# Mutating a nanobody against a MazG-like target

The starting design was a nanobody that sat against a largely helical face of its target, the NTP pyrophosphohydrolase MazG putative catalytic core domain-containing protein. Every structure and binding change described here was computed, with nothing measured at the bench.

The target: MKEFDKNYKLLDEMYQDDYYPAFLVDKVKDELQKVIDLLESGETDIEVVQETLDEAVCGINDLQEEFDENDSEIETVARECIAANVAYILEWFNIPIDTEEAIRERDW

The starting nanobody: QVQLQESGGGLVQAGGSLRLSCAVSGIIVPDAYLYWYRQAPGKQRELVAIIFRDGETIYADSAKGRFTISRDNTKNTVYLQMDNLKPEDTAVYYCNAIRFFGTYWGQGTQVTVSS

Modelled complex:
């Protein structure tokens, strides 16, 4: 079993940009952490990993209203940041899911 | 079509330097997250360096202080400057680019450091 990269700063680009309220970025990070926690447990079944990704992405979908209420939005910059983080997590654990497929449930 | 092509690898003596290049086409380098990875025989591929879209960089512990990732937006190219090379740095080095619509890899360039 492999621990996730301790040097990787999850969602750093969003945390550094005041456009995104930090408490909401924390919630996005919590969704990604569910995927990391599964993978750290040793899970390698592609279907199980994809199901967890779908759940995490749906959780992020649900945050869009809160972003709007705080004068923010999950838009192009945030989309690229989240996708890059998902891609890095999957590469770290050697999970062969394409980035576009990994975030297929997104509505952002 | 997105293509990444590494060059600049070769044989070098311990203590020497090499500069790797990754020519990118099909996407614009400043719009992507850019990575260098390496893979030694019989080992898993491992991160070497990251450059974020805002120019911030992160290095693996094995690379800190010796390697520098950079980019030239006018040439749409990513670089890895490798100084004070050690035999342990012997590996195939891969360039990797990430956009929300895809993850792209080069074919790799061999770096061999002799003692």
């Amino acid at each position: 079993m492999k621990e996730f990269d301790k040097n990787y700063k999850l969602l750093d680009e969003m945390y550094q940009d005041d456009y995104y309220p930090a408490f909401l970025v924390d919630k996005v990070k919590d969704e990604l952490q569910k995927v990391i926690d599964l993978l750290e447990s040793g899970e390698t079944d592609i279907e199980v990993v994809q199901e967890t990704l779908d759940e995490a992405v749906c959780g992020i979908n649900d945050l869009q209203e809160e972003f709007d209420e705080n004068d923010s939005e999950i838009e192009t910059v945030a989309r690229e940041c989240i996708a890059a983080n998902v891609a890095y997590i999957l590469e770290w654990f050697n999970i062969p899911i394409d980035t576009e497929e990994a975030i297929r449930e997104r509505d952002w | 079509q997105v293509q990444l092509q590494e060059s600049g690898g070769g044989l070098v003596q311990a203590g020497g330097s090499l500069r790797l290049s990754c020519a990118v086409s099909g996407i614009i380098v400043p719009d992507a997250y850019l990575y260098w990875y390496r893979q030694a025989p019989g080992k898993q591929r491992e991160l070497v360096a990251i450059i974020f879209r805002d120019g911030e960089t992160i290095y693996a512990d094995s690379a800190k202080g010796r390697f520098t990732i950079s980019r030239d937006n006018t040439k749409n190219t990513v670089y890895l400057q490798m100084d004070n090379l050690k035999p342990e740095d012997t590996a195939v080095y891969y360039c990797n680019a990430i956009r929300f619509f895809g993850t792209y890899w080069g074919q790799g360039t061999q770096v061999t450091v002799s003692s």

Numbering runs sequentially along each chain, not by an antibody scheme. The binder's Y33 in CDR1 and R53 in CDR2 converged on target E13, while CDR3 lay along the helix carrying target E80, A84 and A87. The framework joined in, with binder L47 against target Y88, and binder Y37, R45 and W105 around target E91.

Each step mutated the parent, meaning the best design so far, and was compared with it.

## Step 1: Y33F and E56Y

Binder Y33 hydrogen-bonded to target E13 and rested on target C81 and A84. Binder E56, in CDR2, formed a salt bridge with target K9 but lay near the like-charged target D12.

With Y33F and E56Y, the design ranked far worse and could not be placed reliably on the target. Losing both a hydrogen-bonding hydroxyl and a charge pair may explain that, though neither mutation was tested alone.

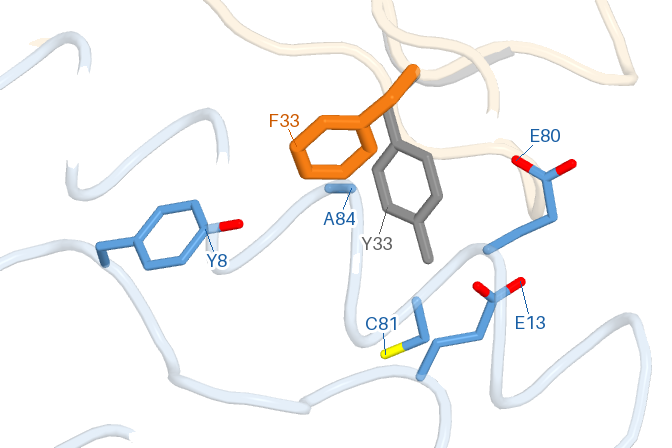
Y33F overlaid on the parent's pose near target E13, C81 and A84, with the old side chain gray, the new one orange and target residues blue. In every panel, a dashed line is a polar contact in that particular model; the text follows the consensus of the predictions, so the two can differ.

## Step 2: Y33H, Y35V, R53P and G102N

Y33H and R53P changed both partners of target E13; the arginine also touched target E80 and hydrogen-bonded to the backbone of target V77. Y35V shrank a CDR1 residue lying on target Y88, and G102N replaced a CDR3 glycine that had no lasting contact.

Predicted affinity decreased sharply, and no dependable pose emerged. Proline cannot replace arginine's charge or reach, which is one plausible cause among several.

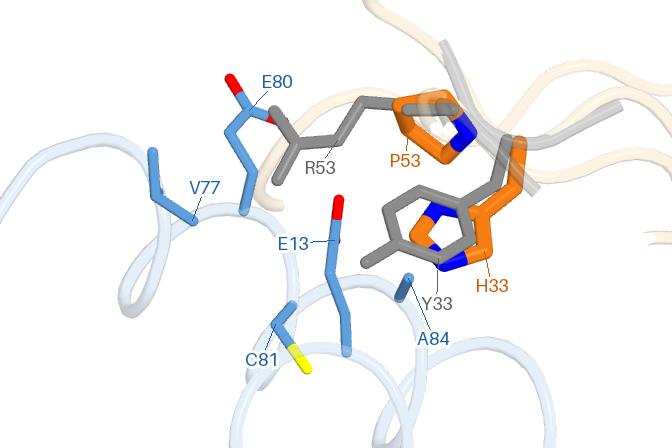
Y33H and R53P on the parent's pose, beside target E13, V77 and E80.

## Step 3: R99Y and F101E

In CDR3, R99Y replaced an arginine salt-bridged to target E80, and F101E replaced a ring that grazed target E100.

This variant ranked far below the parent, its placement uncertain. Together the mutations made the loop more negative, which may have suited these acidic neighbors poorly.

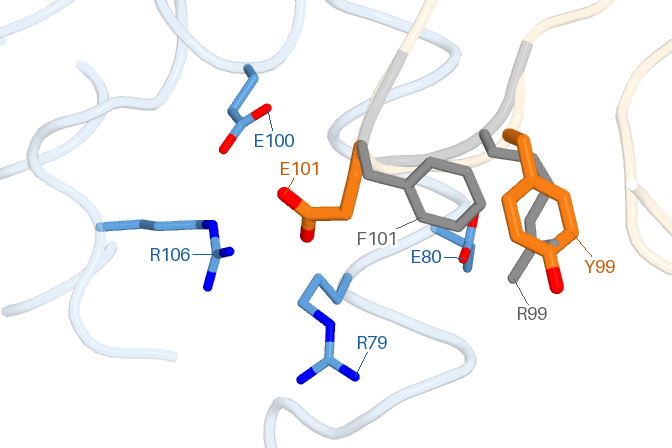
R99Y and F101E on the parent's pose, with target R79, E80, E100 and R106.

## Step 4: I58Y, Y59G, I98L and F100P

I58Y and Y59G altered CDR2 residues that brushed the target loop around N7. In CDR3, I98L changed a contact with target A84 and A87. F100P removed a ring lying against target R79, E80 and R106, at a position whose backbone hydrogen-bonded to that same E80.

The result was a large decrease in predicted affinity, without a trustworthy pose. Proline lacks a backbone NH and restricts loop shape, so it may have disrupted that bond, but the other mutations could also be responsible.

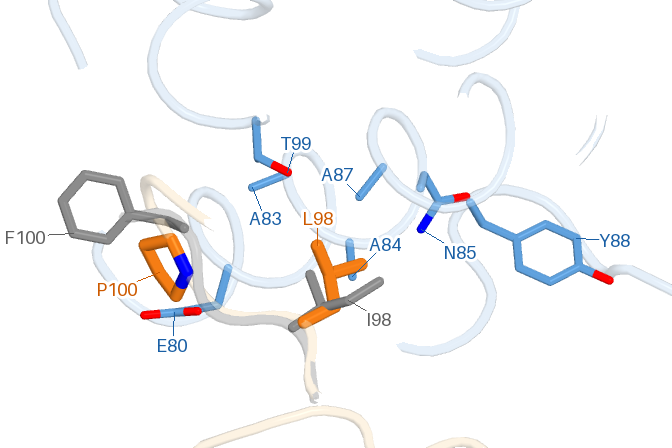
I98L and F100P on the parent's pose, along target E80, A84 and A87.

## Step 5: I98F

On its own, I98F put an aromatic ring where the binder's isoleucine had met target A84 and A87.

It ranked far worse. With no reliable pose, contacts could not explain why; perhaps this version of the binder could not accommodate the larger side chain.

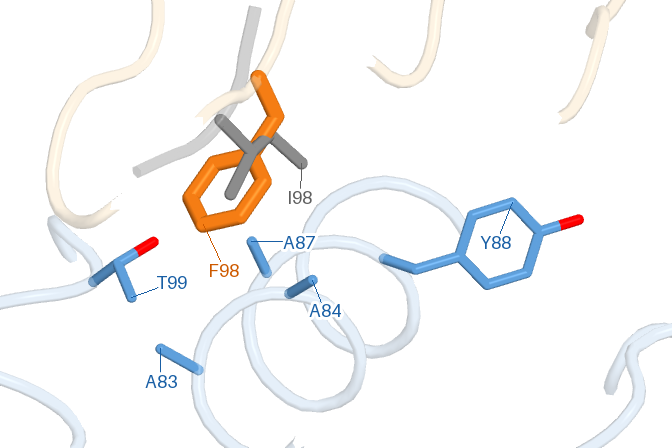
I98F near target A83, A84, A87 and T99.

## Step 6: Y33R, E56F, I98K and F100W

Y33R and E56F replaced partners of target E13 and K9, respectively. I98K put a charge opposite target A84 and A87, and F100W enlarged the ring beside target R79, E80 and R106.

Predicted affinity fell steeply, and the binder found no convincing position. A lysine against two alanines would probably be costly, although its share is unknown. The starting design remained the parent.

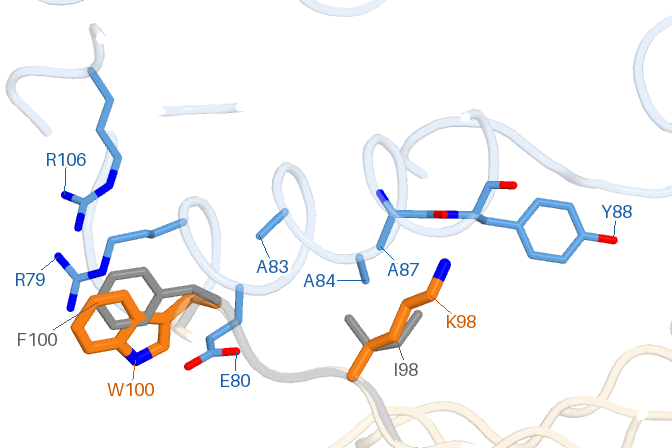
I98K and F100W on the parent's pose, with target R79, E80, A84 and A87.

## Step 7: D54N and F101L

D54N neutralized a CDR2 aspartate with no persistent target contact. F101L replaced the ring that only skimmed target E100.

The design ranked better and became the parent. Binder N54 hydrogen-bonded to target Q16, and binder L101 settled against target R79 and I103. Elsewhere, binder R53 gained a salt bridge to target E80 and binder E56 a hydrogen bond to target Q16, while binder F100 lost its packing against target R79 and E80. The new polar contacts, the leucine's fit or both could have supplied the gain.

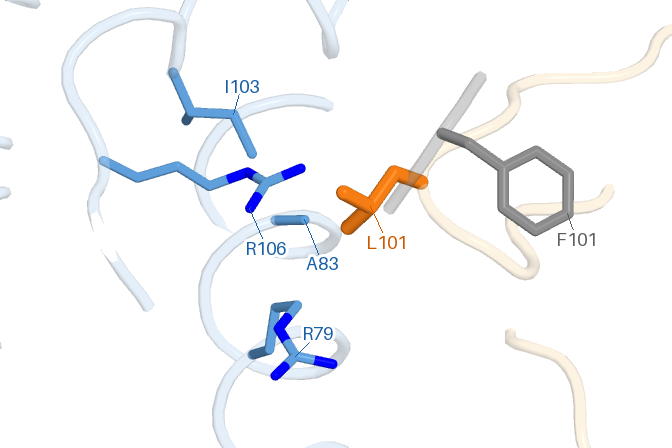
F101L among target R79, A83, I103 and R106.

## Step 8: F52E, I58Q, I98F and G102K

F52E and I58Q made two CDR2 residues polar; both had rested on target Y8, and the isoleucine also on target N7. I98F enlarged a side chain that now touched target A84, and G102K added a charge where glycine had no steady partner.

Predicted affinity increased greatly, and all four mutations were carried forward. Binder F98 spread across target A83, A84, A87 and T99, and binder Q58 hydrogen-bonded to the backbone of target K9. Binder E52 lay against target D12 despite their like charges, and binder K102 just reached target E100.

So I98F, harmful alone in step 5, was part of a large improvement here. Its broader packing probably depended on the surrounding mutations, from this step or the previous one.

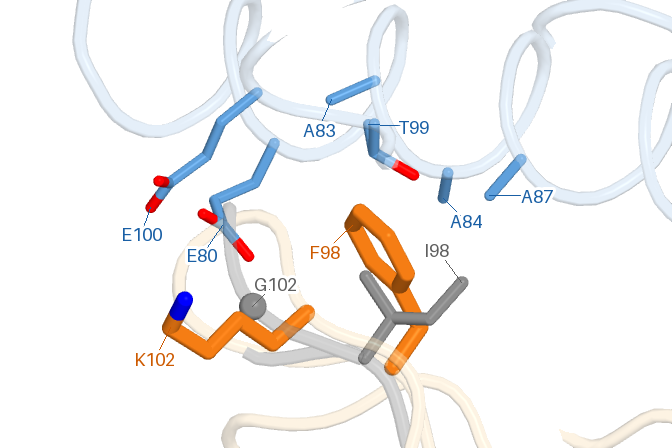
I98F and G102K with target A83, A84, A87, T99 and E100.

## Step 9: E52F, E56Q, F98L and L101F

E52F removed the acid beside target D12, and E56Q neutralized one in light contact with target D12 and Q16. F98L trimmed the ring on the target's alanine patch, while L101F enlarged the residue against target R79, E100 and I103.

The ranking was essentially unchanged, so the parent stayed. Binder F52 returned to target Y8, and binder Q56 hydrogen-bonded to target Q16. Binder L98 covered less, touching target E80 and A84, but binder F101 extended to target A83 and W108. Gains and losses may have cancelled.

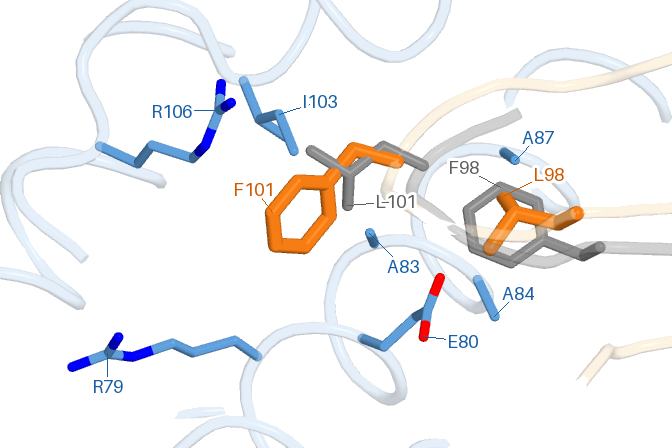
F98L and L101F against target R79, E80, A83, A84 and I103.

## Step 10: F100T

F100T changed a binder residue whose remaining contact was a backbone hydrogen bond to target E80.

The variant ranked far worse, with no credible pose. Lost side-chain contacts could not account for this. Threonine branches at its beta carbon, next to the backbone, and may have disfavored the loop shape that the bond required.

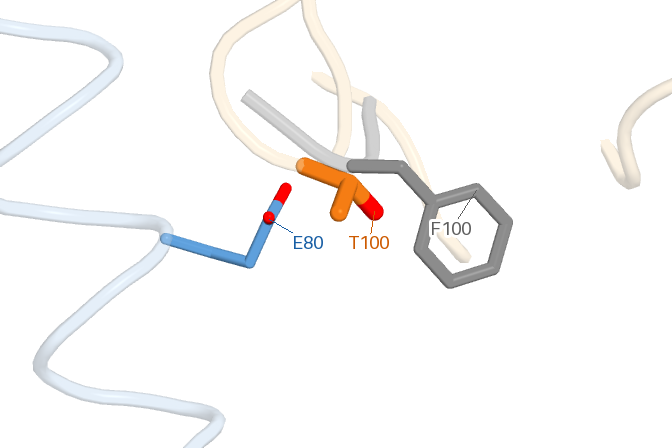
F100T on the parent's pose, beside target E80.

## Step 11: F98I

F98I restored the original isoleucine where the ring covered target A83, A84, A87 and T99.

Predicted affinity decreased heavily, and the pose became uncertain. This design had apparently come to rely on the ring's reach, the reverse of the preference in the starting sequence.

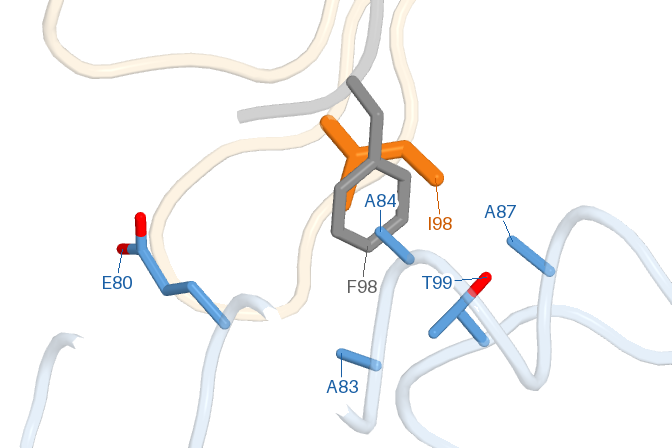
F98I facing target A83, A84, A87 and T99.

## Step 12: L101V

L101V shortened the leucine that lay against target R79, E100 and I103 and bonded through its backbone to target E80.

That small change ranked far worse and left no reliable placement. Valine may have been too short for a surface that leucine and phenylalanine could reach, or its beta branch may have strained the loop.

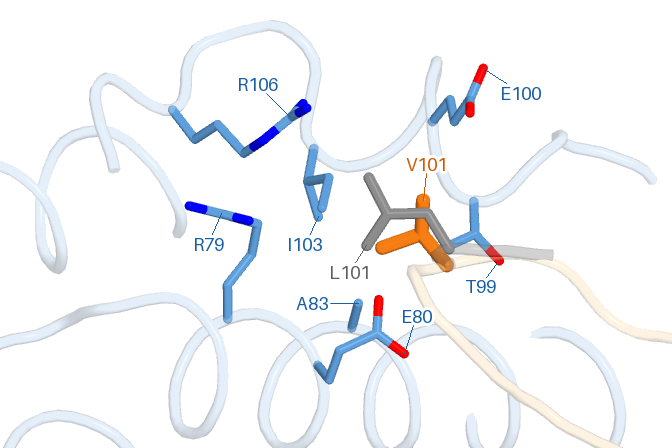
L101V on the parent's pose, near target R79, E80, E100 and I103.

## Step 13: F98V and L101V

F98V and L101V shrank both the binder's contact with the target's alanine patch and its contact around target I103.

A large decrease in predicted affinity followed, again without a settled pose. L101V alone had been enough for that, so this said little about valine at binder position 98.

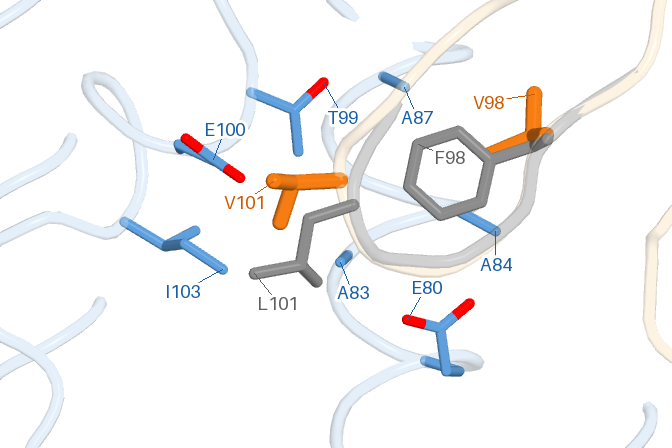
F98V and L101V on the parent's pose, with target A83, A84, A87 and I103.

## Step 14: N54V, F100M, L101F and K102Y

N54V changed a residue now only grazing target E13 and Q16, and K102Y one grazing target E100. F100M and L101F changed the two residues whose backbones bonded to target E80.

The design ranked far below the parent and could not be positioned with confidence. Phenylalanine at binder position 101 had been tolerated in step 9, which suggests that the other mutations, or the combination, were at fault.

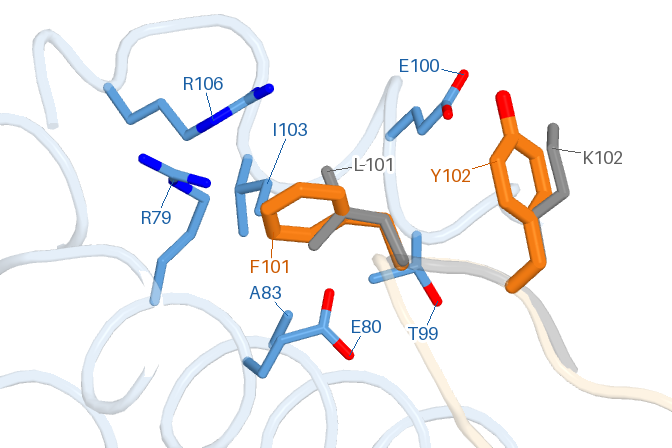
L101F and K102Y on the parent's pose, near target R79, E100 and I103.

## Step 15: F100D

F100D put an acid at a CDR3 position that held target E80 through its backbone.

Predicted affinity increased, and this design became the parent. Binder D100 kept the backbone bond despite the neighboring like charge, and binder Y33 and R53 gained packing against target E80. Charge alone would suggest the opposite outcome. Aspartate often suits tight turns, so it may have supported a loop shape that threonine did not.

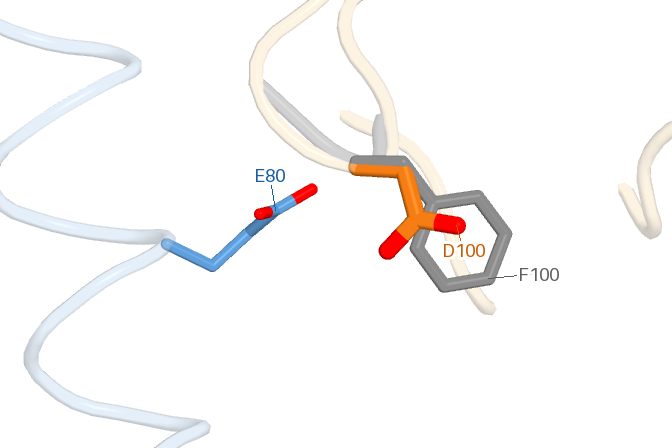
F100D beside target E80.

## Step 16: Y35T

Y35T removed a CDR1 ring that by now made only glancing contact with target A84 and Y88.

It ranked worse and was not kept. Binder T35 had no consistent contact, although binder Y33 gained packing against target E13. The tyrosine may have filled space or braced its neighbors more than its light contacts suggested.

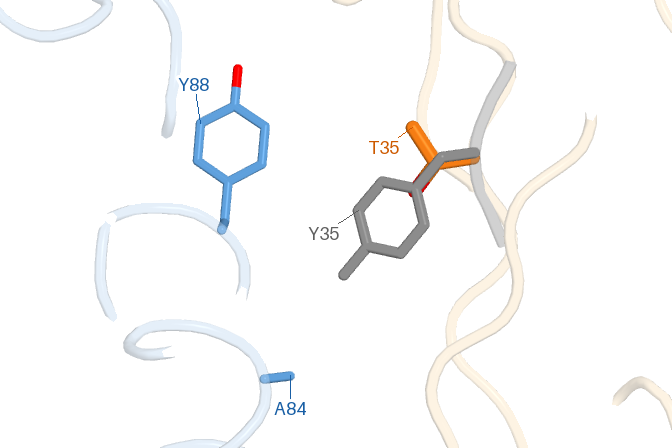
Y35T near target A84 and Y88.

## Step 17: R53T

R53T replaced the arginine that salt-bridged target E13, hydrogen-bonded to the backbone of target V77 and leaned on target E80.

Predicted affinity decreased sharply, and the parent was retained. Binder T53 made no lasting contact, and the losses spread: binder Y33, Y37 and D61 lost contacts with target E80, E91 and N7, respectively. The arginine's length and charge probably helped seat the whole nanobody.

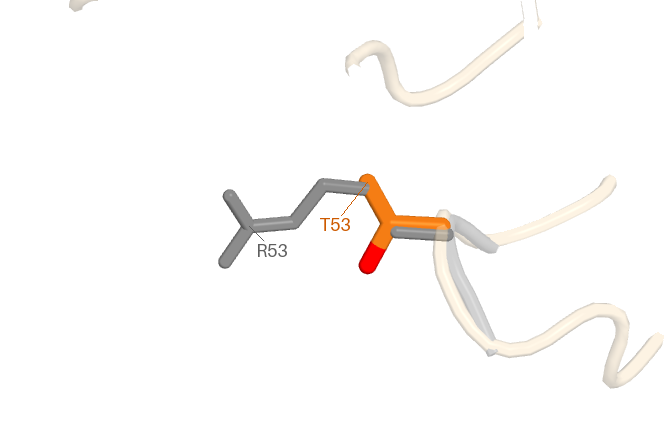
R53T with the parent overlaid on the new pose, and no target residue close enough to draw.

## The design with F52E, D54N, I58Q, I98F, F100D, L101 and G102K

The best design overall came from step 15. It combined the mutations of steps 7, 8 and 15, ranked far better than the start and had a confidently predicted interface.

The final nanobody: QVQLQESGGGLVQAGGSLRLSCAVSGIIVPDAYLYWYRQAPGKQRELVAIIERNGETQYADSAKGRFTISRDNTKNTVYLQMDNLKPEDTAVYYCNAFRDLKTYWGQGTQVTVSS

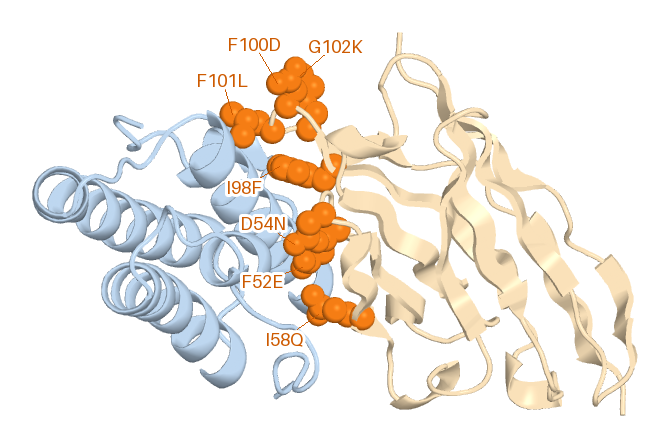
The final complex, with the target pale blue, the binder pale orange and side chains that differ from the start as orange spheres.

## What this target wants from a binder

The predictions favored a long, positive side chain at binder position 53, where arginine engaged target E13, V77 and E80, with binder Y33 sharing the hold on E13. In the final CDR3 setting, they favored hydrophobic reach: binder F98 across target A83, A84 and A87, and binder L101 against target R79 and I103. Binder position 100 worked through its backbone, and aspartate was preferred there to phenylalanine.

Around that center, the favored design kept binder Y35, placed binder Q58 on target K9, and preserved the framework contacts with target Y88 and E91.

The predictions argued against threonine at binder positions 35 and 53, and against beta-branched residues at 98, 100 and 101 once CDR3 had been remodelled. They also cautioned against moving a mutation between backgrounds untested, since binder F98 was favored only alongside other changes.